# Reshaping a nanobody against a beetle receptor-like protein

The surface this nanobody covers is a patch of strands, loops and short stretches of helix, with aromatic, aliphatic and charged side chains close together. It belongs to a macrophage mannose receptor 1-like protein from Diabrotica virgifera virgifera.

Target sequence: TIEAPTPLRGLRGFDKEKDTIVFEDTIYYIGYAWEGNWLQAMFHCKSLDMDLLSIESKEENDFLSRKLKELLQGREYNFYTSGTRLPYNKWIWMSTGRPVTFTNWKPNEPNNYMDNDETCIEVQYRYETGLRWNDENRETSDNVICEAKITKDCELNSYNNV

Starting nanobody: EVQLLESGGGLVQPGGSLRLSCAASGRTLSRAPYAWFRQAPGKERELVSEIIYNGNTKYADSVKGRFTISRDNSKNTLYLQMNSLKPEDTAVYYCNALEITGFRVGLYWGQGTLVTVSS

Computed backbone of the complex, before any changes:
Amino acid sequence: TIEAPTPLRGLRGFDKEKDTIVFEDTIYYIGYAWEGNWLQAMFHCKSLDMDLLSIESKEENDFLSRKLKELLQGREYNFYTSGTRLPYNKWIWMSTGRPVTFTNWKPNEPNNYMDNDETCIEVQYRYETGLRWNDENRETSDNVICEAKITKDCELNSYNNV
Amino acid sequence: EVQLLESGGGLVQPGGSLRLSCAASGRTLSRAPYAWFRQAPGKERELVSEIIYNGNTKYADSVKGRFTISRDNSKNTLYLQMNSLKPEDTAVYYCNALEITGFRVGLYWGQGTLVTVSS
Repeated sequence: TIEAPTPLRGLRGFDKEKDTIVFEDTIYYIGYAWEGNWLQAMFHCKSLDMDLLSIESKEENDFLSRKLKELLQGREYNFYTSGTRLPYNKWIWMSTGRPVTFTNWKPNEPNNYMDNDETCIEVQYRYETGLRWNDENRETSDNVICEAKITKDCELNSYNNV
Repeated sequence: EVQLLESGGGLVQPGGSLRLSCAASGRTLSRAPYAWFRQAPGKERELVSEIIYNGNTKYADSVKGRFTISRDNSKNTLYLQMNSLKPEDTAVYYCNALEITGFRVGLYWGQGTLVTVSS
């Protein structure tokens, strides 16, 4: 419980280069110690004034893979994203309301394995392959990655003054 | 800051055993994963074993069945019991802690302890 981050506006004393993961105008929280089902993951990120992860480009996927390799050092984790086919039986990012266009599925995914109602996208981090995507049942317990848009220099720098 | 100090390395014959210890001091990382890594000469550092807050463990395929990671929270100490040692286990062994608390992200490394497995 004490590992949940303070909402972004409440942070203090962090070193931008050392303490944060930022790609373009997006900041990420790697919730490796939080677990829950997909709806709980969606809510958890919102409670932090963030959104459950959406990966909309190869460049974003590759960036996260590199940062996770540096951070996790061969540790293996699975993380929920906001990707789902629940509303229309088409893959969409719930956090953005946009269709999924870039994909990085594992081989033979998505497969709705054994009619297991696999309607959510998780990313699986492995040292050798980086982030690859899998469809997963929304009730499975997973970790999370949350994201939020930041205005460049102004908001991020102000957190260092708290 | 978290400070990690390894001990227990040394010279051992093939088939022998060693127990490595890693004492942690400074700020408490109650839910951080702790791990042992190793680096043989001319090779990249590789994960050997990990233990997370709930006691679950993971092992590299090359050491499964021979190495056991454990943690004594009362002593704030991480252990690696290494049995049936082979020459290819020769390496500097490093203790590591991973911290993600809020947006704070940090890797903490010890200075390493040398294990040499040689006849």

Every structure and outcome here is computed, not measured. Each round alters the best design so far, called the reference. Changes are always in the binder, and numbering runs sequentially along each chain rather than following an antibody scheme.

## Round 1: I100H

I100 sits in CDR3 and has no dependable contacts, since the starting design cannot be placed reliably on the target. Does binding rise after I100H?

Prediction: Yes, it rises, and this becomes the reference. H100 rests against the target's Y29, I30 and Y32, hydrogen-bonds to the I30 backbone, and uses its own backbone to bond with Y32. Isoleucine, branched right beside the backbone, may have fitted this spot awkwardly.

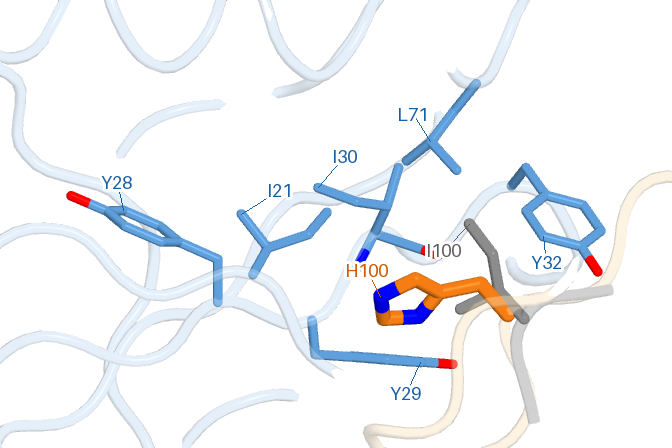
I100H near target Y29, I30 and Y32, with the old side chain gray, the new one orange and target residues blue. Dashes in these pictures mark polar contacts in a single prediction; some don't hold up in repeat predictions, and the text doesn't count them.

## Round 2: G102V

G102, in CDR3, only grazes the target's P5 and Y29. Does G102V help binding, or is it a liability?

Prediction: Neither; it's neutral, and glycine stays. Valine leans on P5, but that small nonpolar contact apparently adds little.

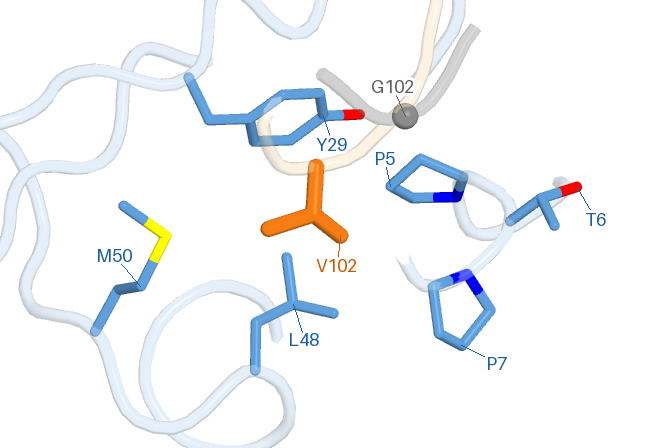
G102V near target P5 and Y29.

## Round 3: Y53W and F103L

Y53 in CDR2 lies against the target's A33, while F103 in CDR3 meets its L8, L11, I27 and M50. How does binding shift, if at all, with Y53W and F103L?

Prediction: It shifts upward, and both are kept. W53 still covers A33, and L103 settles against I27, Y29 and Y159. Leucine may nestle better among these hydrophobic groups, though either change could explain the gain.

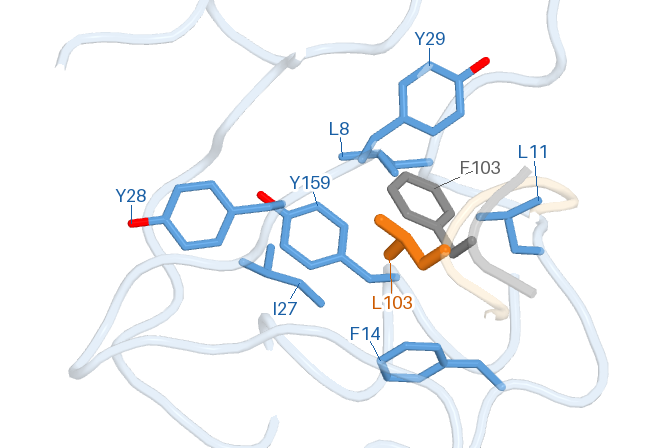
F103L near target L8, L11, I27, Y29 and Y159.

## Round 4: L98V

L98 in CDR3 touches the target's Y32, L71 and R75, and its backbone hydrogen-bonds to Y32. Is binding enhanced by L98V?

Prediction: No, it is greatly diminished, and the model finds no reliable placement. Valine is probably too short to span those neighbors.

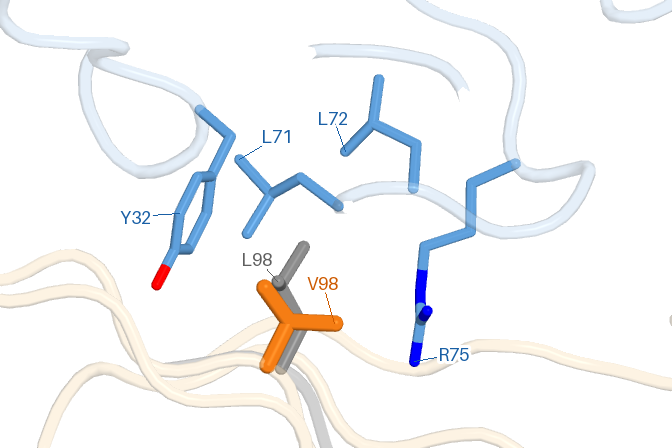
L98V near target Y32, L71 and R75.

## Round 5: L103Y

The binder's L103 is seated against the target's I27, Y29 and Y159. Would L103Y bind less well than the reference?

Prediction: Yes, far less well, with no dependable docking. Phenylalanine was accommodated here earlier, so the likely trouble is tyrosine's hydroxyl, which adds length and polarity in a greasy spot.

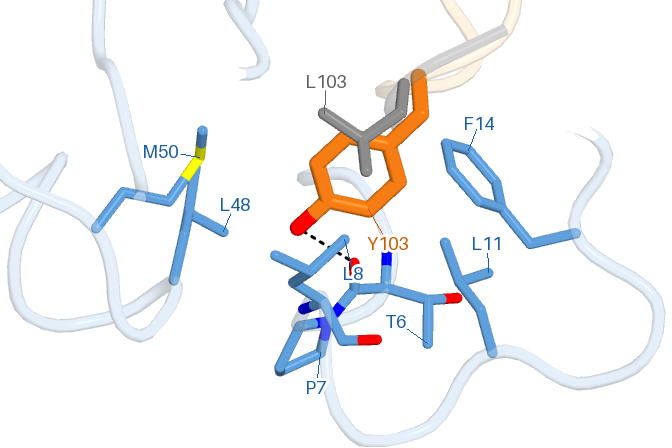
L103Y near target L8, L11, F14 and M50.

## Round 6: H100L

The binder's H100 contacts the target's Y29, I30 and Y32, with hydrogen bonds to the latter two. Is H100L an upgrade for binding?

Prediction: No, it's a sideways move, so histidine stays. Leucine touches I30 and Y32 without those bonds, and the binder's L107 picks up target L71. Packing can apparently substitute for bonding. Because leucine works where its isomer isoleucine did not, shape seems to matter more than polarity.

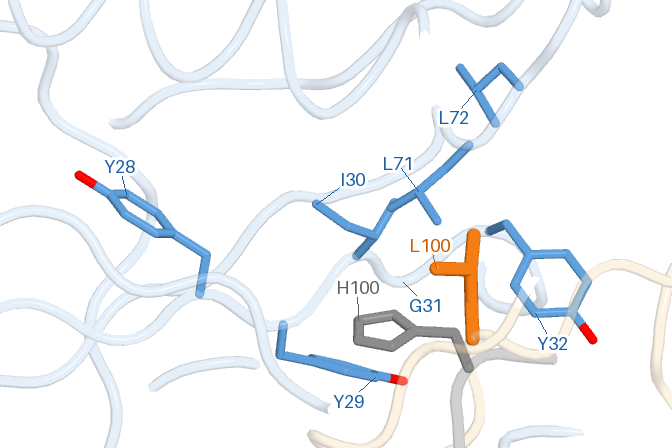
H100L near target Y29, I30 and Y32.

## Round 7: A32L, E50L and R104N

A32 in CDR1 has no lasting target contact. E50 in CDR2 forms a salt bridge with the target's R75 and a hydrogen bond to its Y77, while R104 in CDR3 touches its D19. Does binding rise after A32L, E50L and R104N?

Prediction: No, it falls sharply, leaving the binder's position uncertain. Removing the charge partner of R75 is a plausible cause, but the three changes cannot be separated.

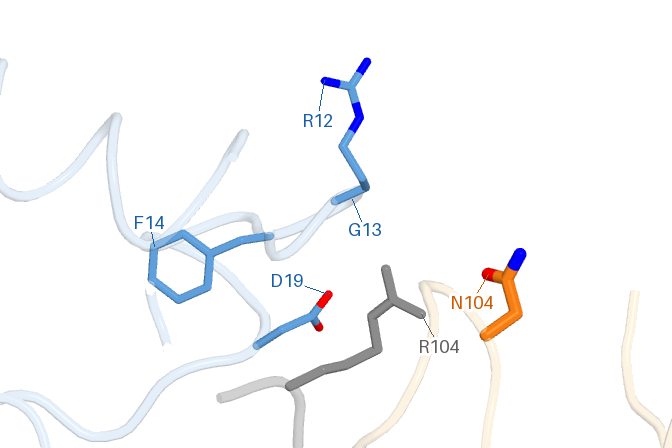
An overlay of R104N near target F14 and D19.

## Round 8: A35P

A35 in CDR1 just brushes the target's R75. Does A35P help binding, or is it a liability?

Prediction: It's a liability. Proline presses on R75 and the binder moves. Its R104 reaches target K18, but E50 loses the R75 salt bridge, L98 loses R75, and K58 loses a hydrogen bond to the target's E76 backbone. The added bulk probably crowds the arginine.

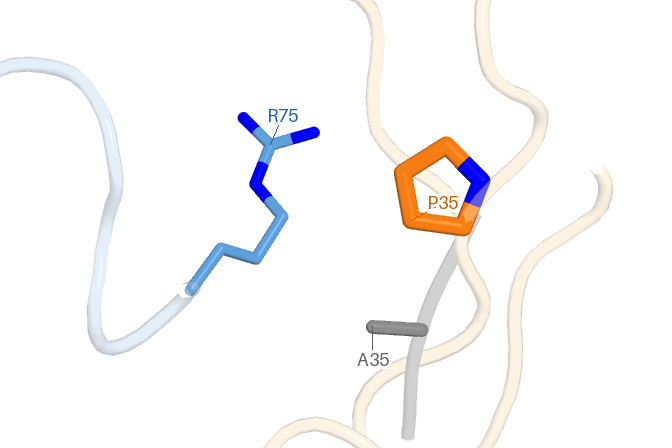
A35P beside target R75.

## Round 9: E99V

E99 in CDR3 makes only glancing contact with the target's Y32. Which way does binding shift, if at all, with E99V?

Prediction: It shifts upward, and V99 is carried forward. Valine hardly meets Y32 either, but the binder resettles: W53 reaches target E35 and H100 gains a hydrogen bond to Y32, while L98 leaves R75. The benefit looks indirect, perhaps coming from loop shape or the removed charge.

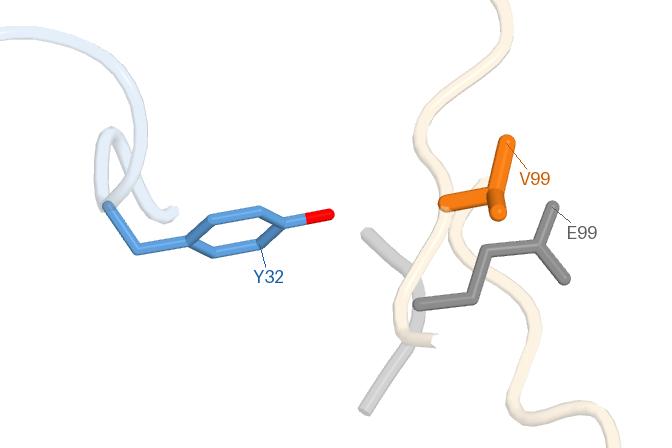
E99V beside target Y32.

## Round 10: A35Q

The binder's A35 still sits at the fringe of the target's R75. Is binding enhanced by A35Q?

Prediction: No, it is severely diminished, and no convincing complex emerges. Together with proline, this suggests there is little room beyond alanine's methyl group.

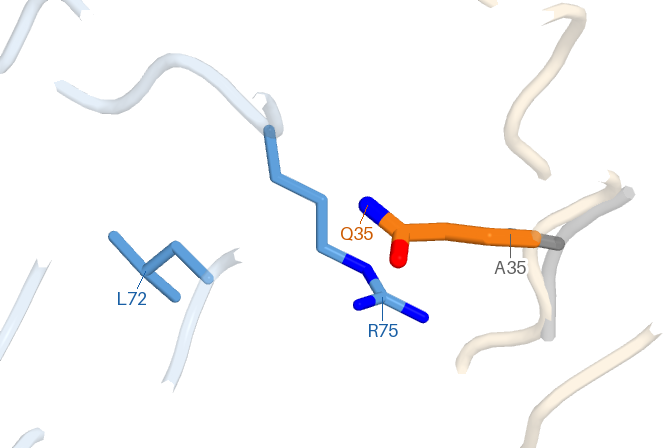
An overlay of A35Q near target L72 and R75.

## Round 11: N54S and R104F

N54 in CDR2 hydrogen-bonds to the target's E35, and the binder's R104 now forms a salt bridge with target D19. Would N54S with R104F bind less well?

Prediction: Yes, less well. Serine makes no lasting contact, and phenylalanine touches D19 without pairing with its charge. The binder shifts, gaining contacts with target R75 and L11, but W53 leaves E35, H100 leaves I30, and V105 loses its backbone bond to D19. Either lost polar link could be responsible.

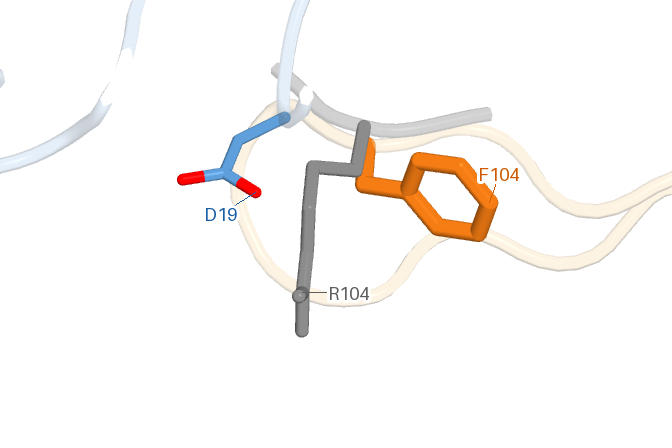
An overlay of R104F beside target D19.

## Round 12: N54D and N96I

The binder's N54 bonds to target E35, and N96 in CDR3 hydrogen-bonds to target R75. Are N54D and N96I an upgrade for binding?

Prediction: No, they're a steep downgrade, with no trustworthy placement. Aspartate may repel E35, and isoleucine's side chain cannot hydrogen-bond to R75. Either could do the damage.

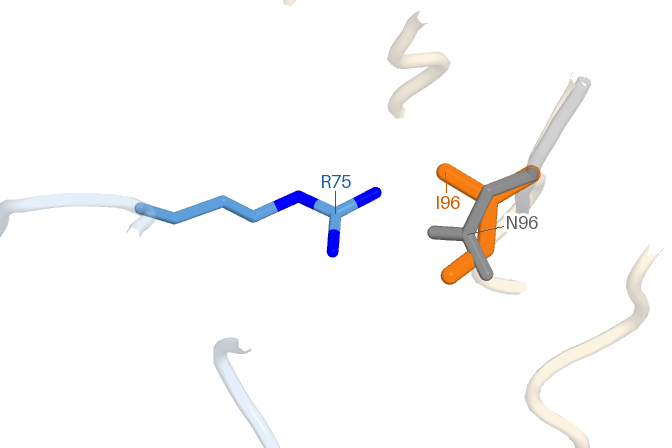
An overlay of N96I beside target R75.

## Round 13: Y34L, R104L and L107H

Y34 in CDR1 skims the target's R75, R104 pairs with its D19, and L107 in CDR3 rests on its Q73. Does binding rise after Y34L, R104L and L107H?

Prediction: No, it falls a long way. L34 still skims R75, L104 spreads over F14, K16, D19 and T20, and H107 keeps Q73 while bonding to the L71 backbone. The binder's L98 regains R75, but H100 loses I30 and its backbone bond to Y32. These contacts don't readily explain so large a drop.

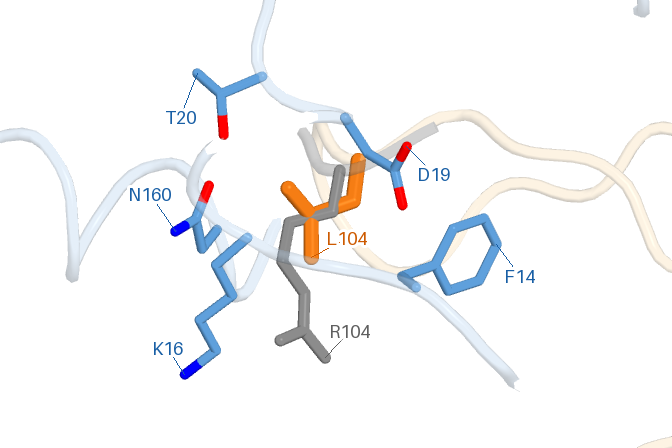
R104L near target F14, K16, D19 and T20.

## Round 14: L103Q

The binder's L103 now lies among the target's I27, Y29 and M50. Does L103Q help binding, or is it a liability?

Prediction: It's a serious liability, and the docking becomes unreliable. Glutamine is close to leucine in size, so its polar amide is the likely mismatch, echoing tyrosine.

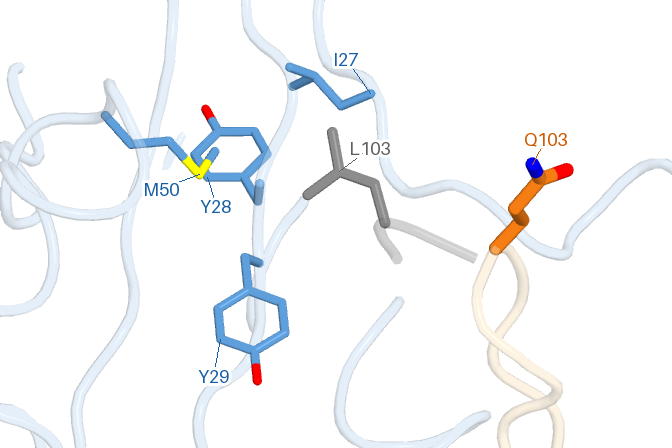
An overlay of L103Q near target I27, Y29 and M50.

## Round 15: V105P

V105 in CDR3 touches the target's I21 and L71 and shares a backbone hydrogen bond with its D19. How does binding shift, if at all, with V105P?

Prediction: It shifts upward, and proline joins the reference. P105 gives up the D19 bond but adds Y32 to I21 and L71. The binder's E50 gains packing against target Y77, and L98 against R75. L98 and H100 lose their backbone bonds to Y32, and H100 its packing on I30. Proline may compensate by stiffening the loop in a shape that packs well.

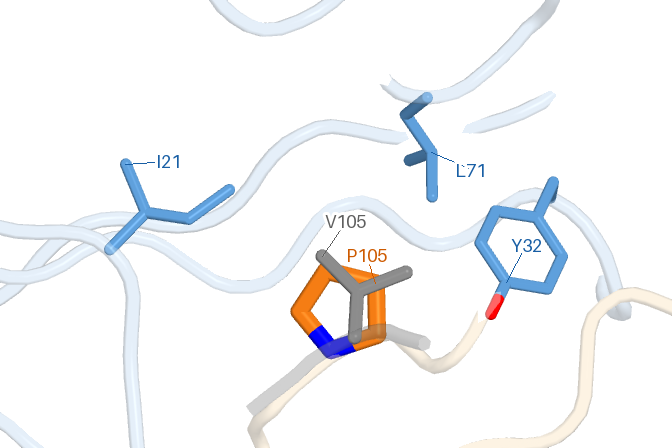
An overlay of V105P near target I21, Y32 and L71.

## Round 16: P33N, R104L and L107N

P33 in CDR1 lies against the target's Y32. R104 hydrogen-bonds to the target backbone at E17, D19 and T20, and L107 touches target Q73. Is binding enhanced by P33N, R104L and L107N?

Prediction: Yes, enhanced, and all three are kept. N33 hydrogen-bonds to the Y32 backbone and Y77, and through its own backbone to R75. L104 meets T20 and N160, and N107 bonds to the L71 backbone. Elsewhere the binder gains contacts at target W34 and Y159 and loses some at P5, Q73 and R75.

The asparagines plausibly help by satisfying polar groups, though neither is tested alone. R104L also appeared in round 13, so its worth cannot be read from either combination.

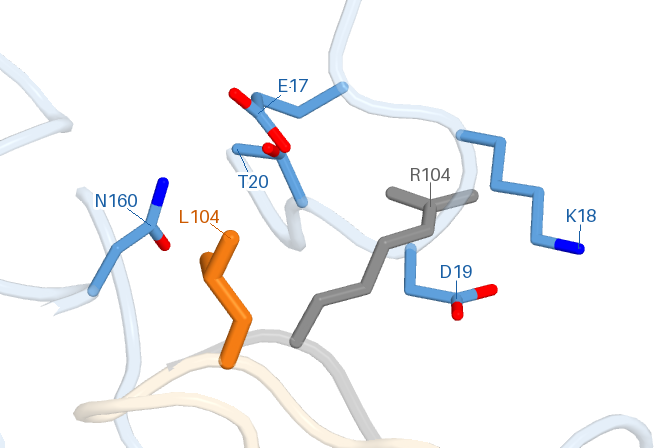
R104L near target E17, D19, T20 and N160.

## Round 17: R31T, I52T and N56K

R31 in CDR1 hydrogen-bonds to the target's A33 backbone. In CDR2, I52 grazes target Y77 and N56 has no regular partner. Would R31T, I52T and N56K together bind less well?

Prediction: No, about as well, and the reference stands. The binder shifts, T31's backbone bonds to Y32, T52 has no lasting contact, and K56 forms a salt bridge with E35. The binder's W53 takes over from N33 in bonding to the Y32 backbone, and L103 leaves Y159. Gains and losses seem to cancel.

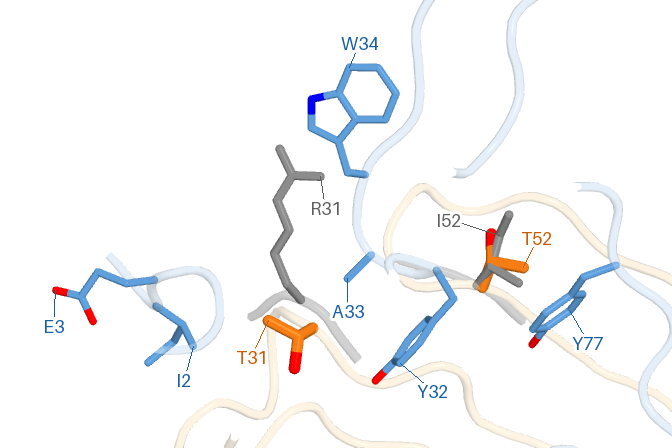
R31T and I52T near target Y32, A33, W34 and Y77.

## Round 18: L98K

The binder's L98 fits between the target's Y32, L71 and R75. Is L98K an upgrade for binding?

Prediction: No, it's a major downgrade, with no credible docked arrangement. Lysine would bring positive charge into a largely nonpolar space beside R75. With valine also failing, the site appears to need both leucine's reach and its hydrophobicity.

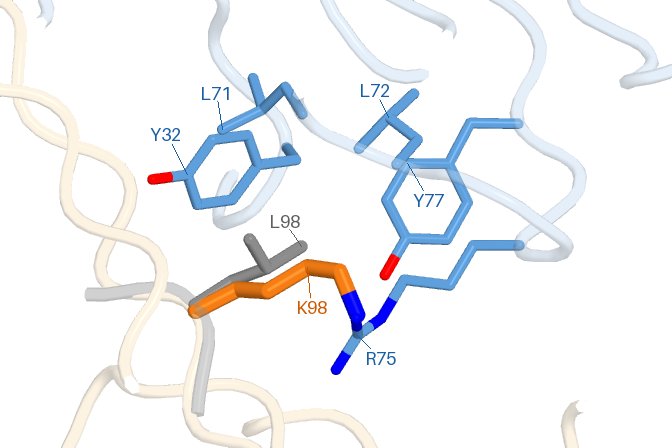
An overlay of L98K near target Y32, L71 and R75.

## The resulting design

The best design comes from round 16 and carries P33N, Y53W, E99V, I100H, F103L, R104L, V105P and L107N. It is predicted to bind far better than the start, with a confidently modelled interface.

Final nanobody: EVQLLESGGGLVQPGGSLRLSCAASGRTLSRANYAWFRQAPGKERELVSEIIWNGNTKYADSVKGRFTISRDNSKNTLYLQMNSLKPEDTAVYYCNALVHTGLLPGNYWGQGTLVTVSS

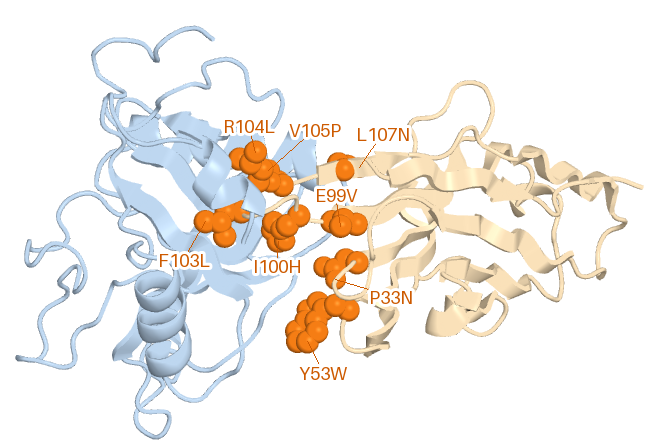
The whole final complex, with the target pale blue, the binder pale orange and side chains that differ from the start as orange spheres.

## What this target wants

The predictions favor a CDR3 that supplies well-fitted hydrophobic side chains. Binder L98 fills the space by target Y32, L71 and R75, while L103 finishes against Y29, L48, Y159 and V162. Position 100 takes histidine or leucine, and valine at 99 and proline at 105 each help, possibly by shaping the loop.

Beside that core, the models favor polar partners. The binder's N33, E50 and N96 surround target R75, with N33 and E50 also bonding to Y77. Binder N54 meets target E35, N107 bonds to the target's L71 backbone, and W53 covers its A33 to E35. These assignments are less certain because their positions changed only in combinations.

The predictions argue against shortening or charging position 98, placing polar groups at 103, and enlarging A35. Combinations that strip partners from the target's R75 or E35 also fare poorly, so those links are best preserved.